A tryptophan sits on one helix of the cyanobacterial regulatory protein TetR, and the starting nanobody gathers five side chains around it.

The target sequence is: MENKTALKILDVAQDMVRNRGYSAFSYADIAAEVGIRKASIHYHFASKDDLVRSLVQRYRANMSRDCDWISHYSERLDIRLMQFVGLYRDGLDKKQICLCAMLSADFAVLPEATKEEIQAFFQETETWLTELLQKGESNRLWACRPSAQAEAKGLIALLQGSQLIARSSANPAETFDNIVRPLLAAKFSLQY

The starting nanobody is: QVQLVESGGGLVQAGGSLRLSCAASGFTLSNYINRWYRQAPGKEREWVAAIGRFGGFTYYADSVKGRFTISRDNAKNTVYLQMNSLKPEDTAVYYCNVLVVYGAPDEEDYWGQGTQVTVSA

In silico complex, binder last:
């Protein structure tokens, strides 16, 4: 129950970072949006670095949870891949992109602990996707060249880069789809 | 305060439809996986449907596939369960659930108070 204000702070801060990045928001901005004093934010998160590290930890854990749900409840490997790609489409109408991609643009100013969390996020995501792509290749759904791991790295980079291009356009979700859909269809025979 | 409030339950004849709503306050639903559960008299609570964060994916228990649809309106911070072709065995208290994941292993389930659905033959 004590975590309820912390959850609202995290939700608001996540939206701000996904839109503005690390450098362009302040505790004053969060306080105004949540309707609390800055001191209340400092009580829960002593510094901006502490807040941002907590955001990454939460985002990482929630990505893992999403991937677990996809694995457990989608039997078709092509549907799993489409659902994974769909995780990167969310928030684009608000010009929001992956938290870790936004923070990677500010990487030089991040504390080491936060850098480690971002690295873990990308490593865990790549590992999950590599396993999915490898299973699909083993089942003759697609070919991975030079490897499932290389394809997973490339796909994550494509999705992140497509978000960056899309967020700057007049129609972000449409722009994202127009970049990603033909490439996925050509490489993995996906429809989304 | 973090709160989940279900509504839309009631009495309906077999073959009928109901739409359940779960309005959330104190946090943003789309940051977490949202789920519907139900509990019939004398039975254990069972999972019915889930919707992923960021509007990504939906899942259903086999017993409700094709009849029930989960959806979310992010602007209203509300998750819905559209129940069509209702059967007497769908009679239960329906619960909204959100799994809040702070970081491994730190997670917490939030539950609504439940809403009764009764399907008469």
């Amino acid at each position: 129950m004590e975590n309820k204000t912390a959850l609202k702070i995290l939700d608001v801060a996540q939206d701000m970072v996904r839109n503005r990045g690390y450098s362009a928001f302040s505790y004053a901005d969060i306080a105004a949006e949540v309707g609390i004093r800055k001191a209340s934010i400092h009580y829960h998160f002593a510094s901006k670095d502490d807040l941002v590290r907590s955001l990454v930890q939460r985002y990482r854990a929630n990505m893992s949870r999403d991937c677990d749900w996809i694995s457990h409840y989608s039997e078709r490997l092509d549907i799993r891949l489409m659902q994974f790609v769909g995780l990167y489409r969310d928030g684009l109408d608000k010009k929001q992109i992956c938290l870790c991609a936004m923070l990677s643009a500010d990487f030089a100013v991040l504390p080491e602990a936060t850098k480690e969390e971002i690295q873990a996020f990308f490593q865990e995501t790549e590992t999950w996707l590599t396993e999915l792509l490898q299973k699909g290749e083993s089942n003759r759904l697609w070919a991975c060249r030079p490897s499932a791991q290389a394809e997973a790295k490339g796909l994550i980079a494509l999705l992140q880069g497509s978000q960056l291009i899309a967020r700057s356009s007049a129609n972000p979700a449409e722009t994202f789809d127009n970049i990603v859909r033909p490439l996925l269809a050509a490489k993995f025979s996906l429809q989304y | 305060q973090v709160q989940l409030v279900e509504s839309g339950g009631g009495l309906v004849q077999a073959g009928g439809s109901l739409r359940l709503s779960c309005a959330a306050s104190g946090f943003t639903l789309s940051n977490y996986i949202n789920r519907w559960y139900r509990q019939a008299p004398g039975k254990e609570r069972e999972w019915v449907a889930a919707i992923g964060r960021f509007g990504g994916f939906t899942y259903y228990a086999d017993s409700v596939k094709g009849r029930f649809t989960i959806s979310r309106d992010n602007a209203k911070n509300t998750v819905y369960l559209q129940m069509n072709s209702l059967k007497p065995e769908d009679t239960a208290v329906y619960y909204c659930n959100v799994l809040v994941v702070y970081g491994a292993p730190d997670e917490e389930d939030y539950w609504g108070q439940g809403t009764q659905v009764t399907v008469s033959a």

That tryptophan is the target's Trp69, part of a mostly helical site that also includes Leu7, Asp11, Arg58 and Arg65. Numbering runs sequentially along each chain, not by an antibody scheme. Every structure and outcome here is computed, with a model's interface score standing in for experiment. Substitutions are always in the nanobody, and each design is compared with its parent, the best design so far.

## Design 1

Problem. In CDR2, Arg53 forms a salt bridge with target Asp66, Phe54 meets target Arg18, Tyr59 and Asp90, and the nanobody's own Tyr59 lies against target Trp69 and Tyr73. What follows from Arg53→Leu, Phe54→Gln and Tyr59→Ile?

Solution. Predicted affinity falls, and no reliable pose emerges. Losing two rings and a charge may be responsible, but their effects cannot be separated.

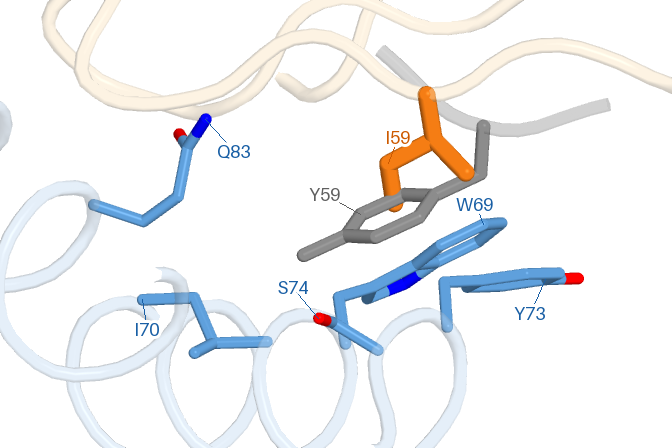
Tyr59→Ile near target Trp69, Tyr73 and Ser74, with the old side chain gray, the new one orange and target residues blue. These views use one predicted model apiece and draw its polar contacts as dashes; a bond that most other predictions lack is treated as absent in the text.

## Design 2

Problem. Tyr32 in CDR1 hydrogen-bonds to target Asp11 and Arg58, and nanobody Tyr59 to target Ser74 and Gln83. How do Tyr32→Lys, Phe54→Arg and Tyr59→Phe fare?

Solution. The design is far inferior by the score, and its placement is uncertain. Positive charges near the target's arginines, or the missing hydroxyls, could be the cause.

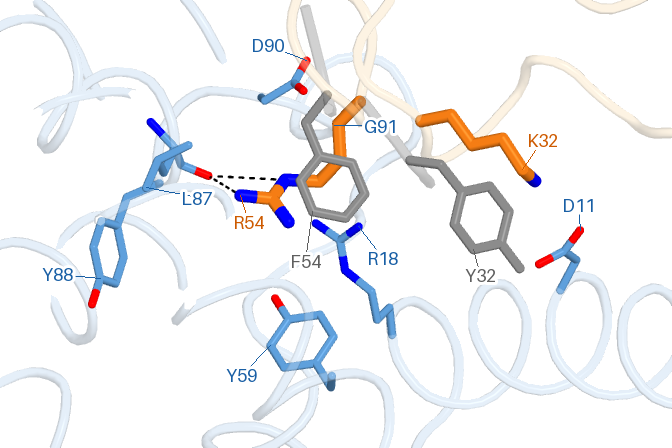
Phe54→Arg and Tyr32→Lys, with target Asp11, Arg18 and Asp90.

## Design 3

Problem. Val100 in CDR3 rests on target Leu7. What if Val100→Leu accompanies Tyr32→Thr?

Solution. Predicted affinity drops steeply, again without a dependable pose. Threonine is probably too short for tyrosine's hydrogen bonds, though leucine may also fit poorly.

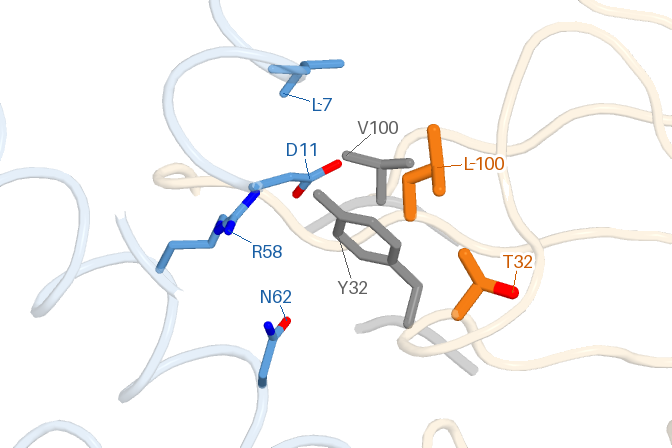
Tyr32→Thr and Val100→Leu, with target Leu7, Asp11 and Arg58.

## Design 4

Problem. Tyr102 in CDR3 also leans on target Leu7. What does Tyr102→Leu do alone?

Solution. Predicted affinity rises sharply, and this becomes the parent. Leu102 keeps Leu7 and adds both packing and a backbone-to-backbone hydrogen bond with target Arg58, which Tyr32 now packs against too. A compact, branched side chain seems to let the loop settle closer.

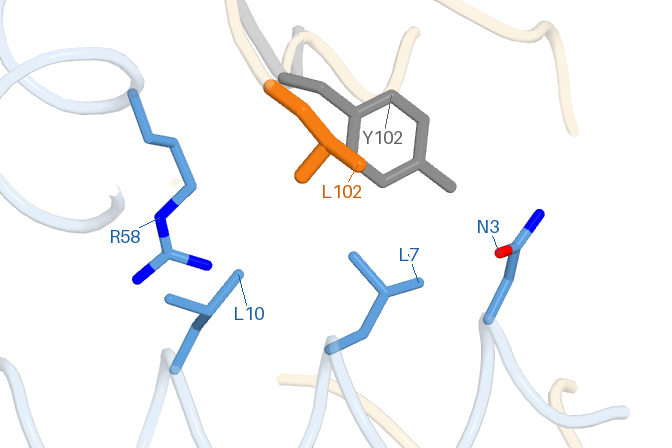
Tyr102→Leu beside target Leu7, Leu10 and Arg58.

## Design 5

Problem. Gly52 in CDR2 has no lasting contact, and Leu99 in CDR3 only grazes target Arg65. Where do Gly52→Leu and Leu99→Asn lead?

Solution. The pair is far superior by the score and is carried forward. Leu52 covers target Asp66, Trp69 and Ile70, where the nanobody's Phe57 withdraws, and Asn99 hydrogen-bonds to Arg65. Nonpolar packing and a polar partner for arginine both make sense, but neither is tested alone.

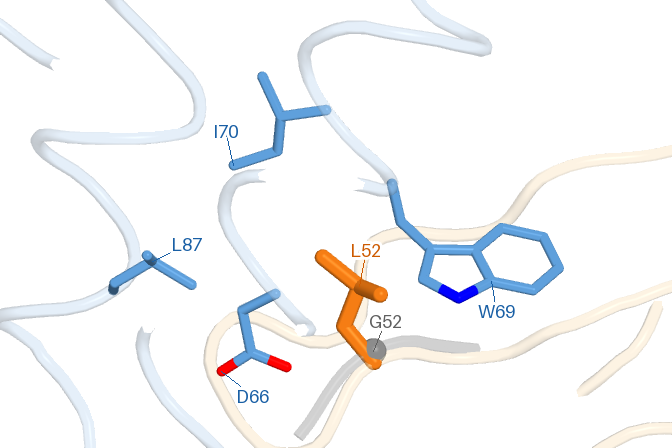
Gly52→Leu with target Asp66, Trp69 and Ile70.

## Design 6

Problem. Phe54 now touches target Tyr59, Leu87 and Asp90, while Leu102 holds Leu7 and Arg58. What comes of Phe54→Leu with Leu102→His?

Solution. A large fall in predicted affinity follows. Leu54 misses target Tyr59, and His102 loses Arg58, as do the packing contacts from Asn31 and Tyr32. Either loss could matter.

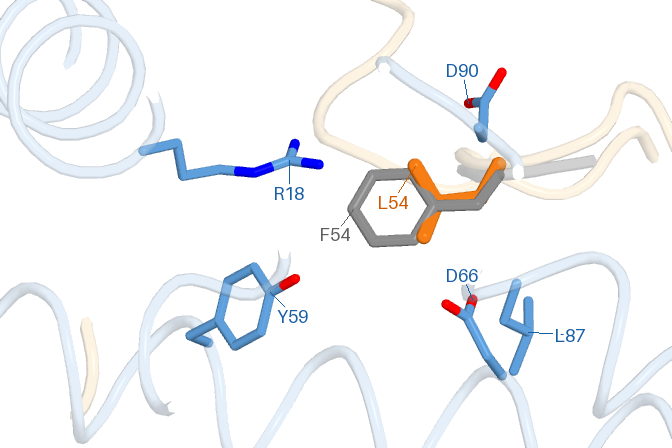
Phe54→Leu near target Tyr59, Leu87 and Asp90.

## Design 7

Problem. Arg53 packs against target Asn62 and pairs with Asp66, while Asp106 in CDR3 has no regular partner. What is the effect of Arg53→Ala and Asp106→Asn?

Solution. The score is essentially level, so the parent stays. Ala53 bonds to Asp66 through its backbone, Phe54 gains target Asn62 and Met63, and Asn106 remains unengaged. The new contacts may offset the lost salt bridge.

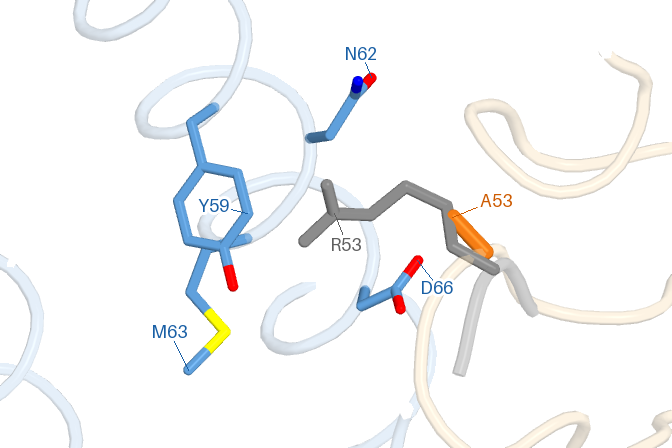
Arg53→Ala with target Asn62, Met63 and Asp66.

## Design 8

Problem. Gly26 in CDR1 just brushes target Lys4 and Lys8. How does Gly26→Lys compare?

Solution. It is much inferior by the score. Lys26 makes no firmer contact, and Thr28 loses a hydrogen bond to target Asp11. Charge repulsion, or a loop that needs glycine's flexibility, might explain it.

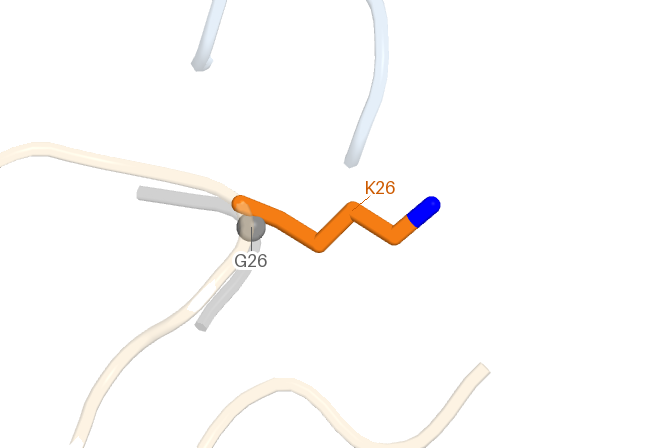
Gly26→Lys, with no target residue close enough to draw.

## Design 9

Problem. Tyr32 both packs against and hydrogen-bonds to target Arg58, and Gly103 in CDR3 skims target Gln57 and Ala61. What happens with Tyr32→Phe and Gly103→Asp?

Solution. Predicted affinity falls a long way. Phe32 keeps the packing but lacks the hydrogen bond, and Asp103 hardly reaches the target. The missing hydroxyl is a plausible, unisolated cause.

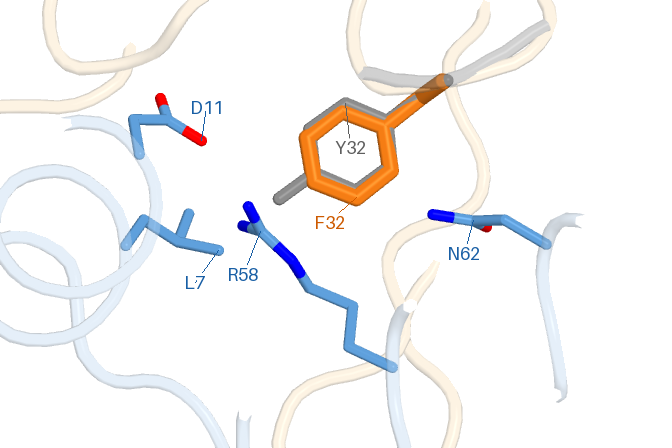
Tyr32→Phe near target Asp11 and Arg58.

## Design 10

Problem. Arg53 still pairs with target Asp66, and Gly103 and Ala104 only graze target Ala61. What do Arg53→Ala, Gly103→Asp and Ala104→Thr give together?

Solution. This design is superior by the score and becomes the parent. Asp103 packs against target Gln57, while Thr104 remains marginal. The backbones of Ala53 and Phe54 both bond to Asp66, and Phe54 adds Asn62 and Met63. CDR2 may sit more snugly, but since Ala53 brought no gain in design 7, the credit stays with the combination.

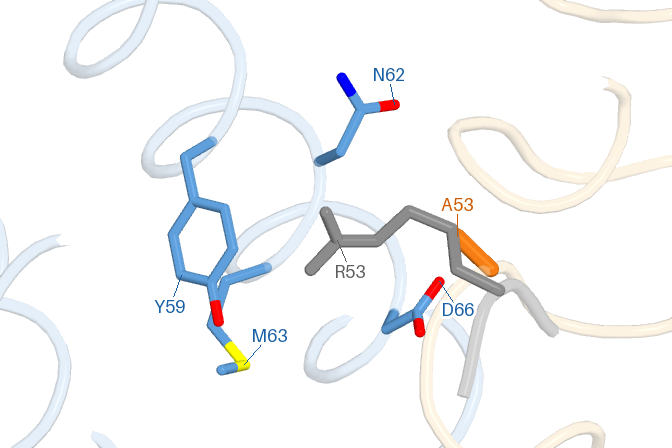
Arg53→Ala among target Tyr59, Asn62, Met63 and Asp66.

## Design 11

Problem. Ala50 in CDR2 touches target Trp69. What does removing its methyl group, Ala50→Gly, do?

Solution. Predicted affinity falls heavily. Gly50 scarcely reaches the ring, and nanobody Tyr59 loses its bond to target Ser74. The methyl probably completes the nonpolar seat for Trp69.

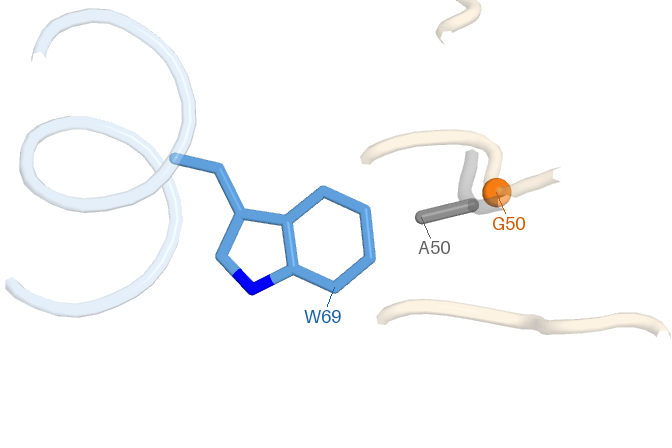
Ala50→Gly beside target Trp69.

## Design 12

Problem. Ala50 meets target Trp69, and Asp103 meets target Gln57. What if Ala50→Gly comes with Asp103→Glu?

Solution. The result is inferior by the score. Gly50 again nearly loses Trp69, and Glu103 finds no stable partner. The contacts do not explain why the fall is smaller than with glycine alone.

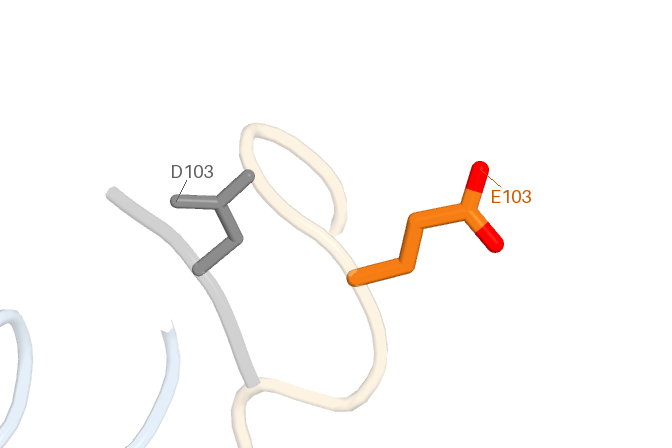
Asp103→Glu, with the old binder laid onto the new pose and no target residue close enough to draw.

## Design 13

Problem. Tyr32 holds target Arg58, Ile33 lies against target Arg65 and Trp69, and Gly55 skirts target Leu87 and Asp90. How do Tyr32→Met, Ile33→Gly and Gly55→Asp perform?

Solution. Predicted affinity plunges, and the model cannot place the nanobody reliably. Lost CDR1 contacts and an acid facing Asp90 are both possible causes.

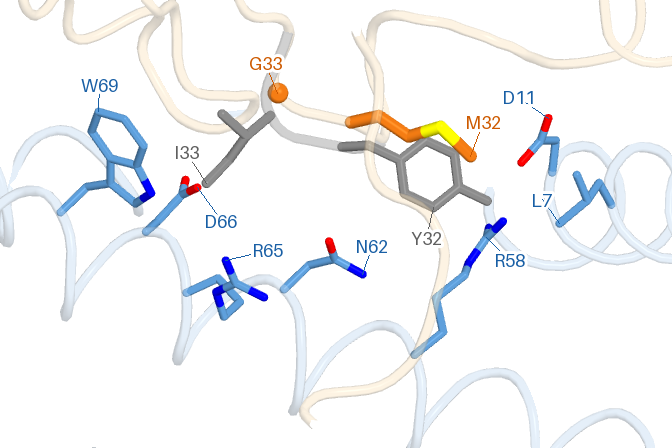
Tyr32→Met and Ile33→Gly, laid onto the earlier pose, with target Arg58, Arg65 and Trp69.

## Design 14

Problem. Phe27 in CDR1 and Leu102 share target Leu7, while nanobody Tyr59 spans target Trp69, Tyr73, Ser74 and Gln83. What results from Phe27→His, Tyr59→Glu and Leu102→Ala?

Solution. By the score it is far inferior, with no settled pose. All three reduce nonpolar surface, which likely weakens both ends of the interface.

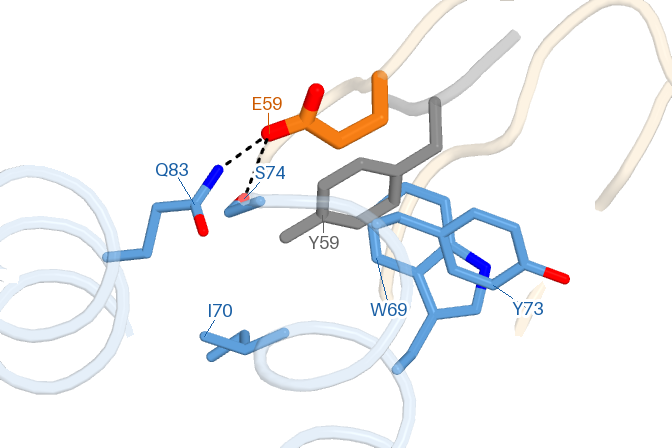
Tyr59→Glu near target Trp69, Tyr73, Ser74 and Gln83.

## Design 15

Problem. Tyr32 bonds to target Arg58, and Ile33 touches target Arg65 and Trp69. What about Tyr32→Trp with Ile33→Leu?

Solution. Predicted affinity declines. Trp32 packs against Arg58 and Asn62 without the hydrogen bond, Leu33 keeps only Trp69, and Leu102 loses its Arg58 packing. The larger ring may crowd this corner, though leucine could share the blame.

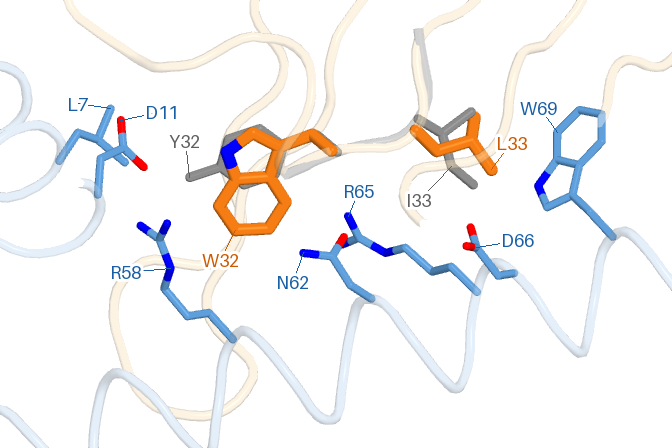
Tyr32→Trp and Ile33→Leu, with target Arg58, Asn62, Arg65 and Trp69.

## Design 16

Problem. Phe54 reaches from target Tyr59 to Asp90, nanobody Tyr59 flanks target Trp69, and Glu107 in CDR3 forms a salt bridge with target Arg65. What follows Phe54→Ile, Tyr59→Val and Glu107→Tyr?

Solution. The design proves far inferior by the score and has no trustworthy pose. Shorter side chains probably cannot cover what the rings did, and the ion pair is removed as well.

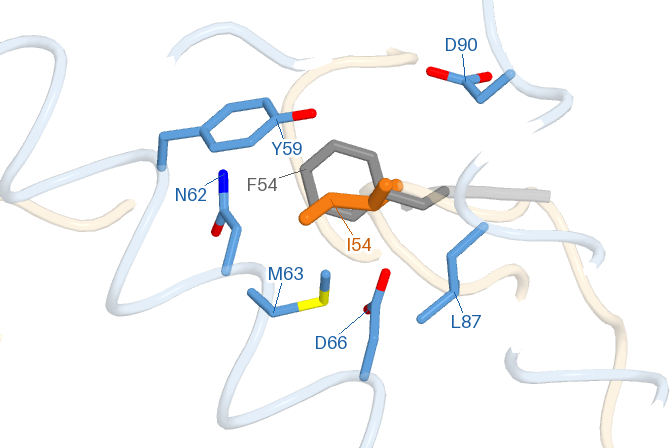
Phe54→Ile with target Tyr59, Met63, Leu87 and Asp90.

## Design 17

Problem. Leu52 sits against target Asp66, Trp69 and Ile70, and Tyr32 against target Arg58. How do Tyr32→Phe and Leu52→Tyr turn out?

Solution. Predicted affinity falls markedly, and the nanobody docks differently. Phe32 moves to target Trp69 and Tyr73, and Tyr52 to target Ile79 and Met82. Since Phe32 stayed at Arg58 in design 9, tyrosine may be too bulky for leucine's place.

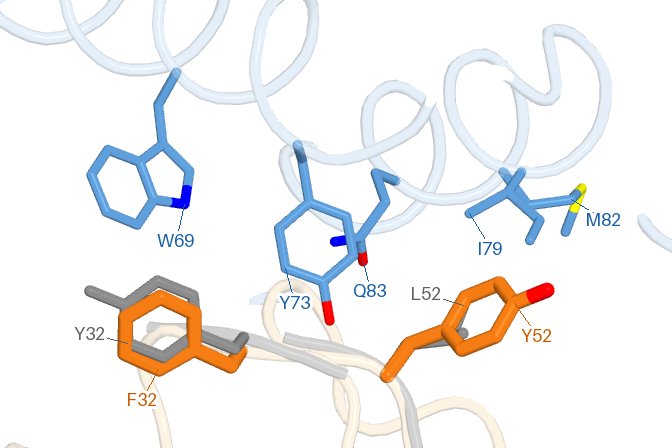
Leu52→Tyr and Tyr32→Phe, with the old binder laid onto the new pose, near target Trp69, Tyr73, Ile79 and Met82.

## What the target wants

Design 10 is the best overall, far superior to the start by the score and with a confidently predicted interface. It carries Gly52→Leu, Arg53→Ala, Leu99→Asn, Tyr102→Leu, Gly103→Asp and Ala104→Thr.

Its sequence is: QVQLVESGGGLVQAGGSLRLSCAASGFTLSNYINRWYRQAPGKEREWVAAILAFGGFTYYADSVKGRFTISRDNAKNTVYLQMNSLKPEDTAVYYCNVNVVLDTPDEEDYWGQGTQVTVSA

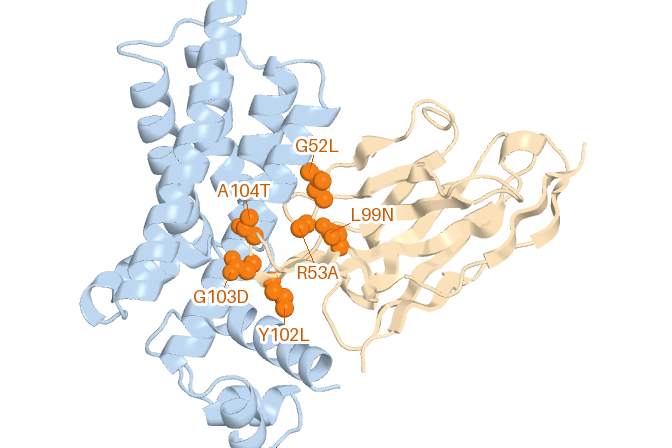
The final complex, with the target pale blue, the nanobody pale orange and the changed side chains as orange spheres.

The predictions favor a close nonpolar fit around target Trp69, from the nanobody's Ile33, Trp47, Ala50, Leu52 and Tyr59, with Phe54 spreading toward target Met63 and Leu87. They favor leucine at 102, between target Leu7 and Arg58, and polar partners for the target's charges: Thr28 and Asn31 for Asp11, Tyr32 for Arg58, and Asn99 and Glu107 for Arg65. Target Asp66 appears content with backbone hydrogen bonds.

The clearest things to avoid are glycine at 50 and lysine at 26. Every design replacing the nanobody's Tyr32, Phe54 or Tyr59 also scores lower, although always with other substitutions present, so the predictions favor keeping those rings without establishing what each contributes.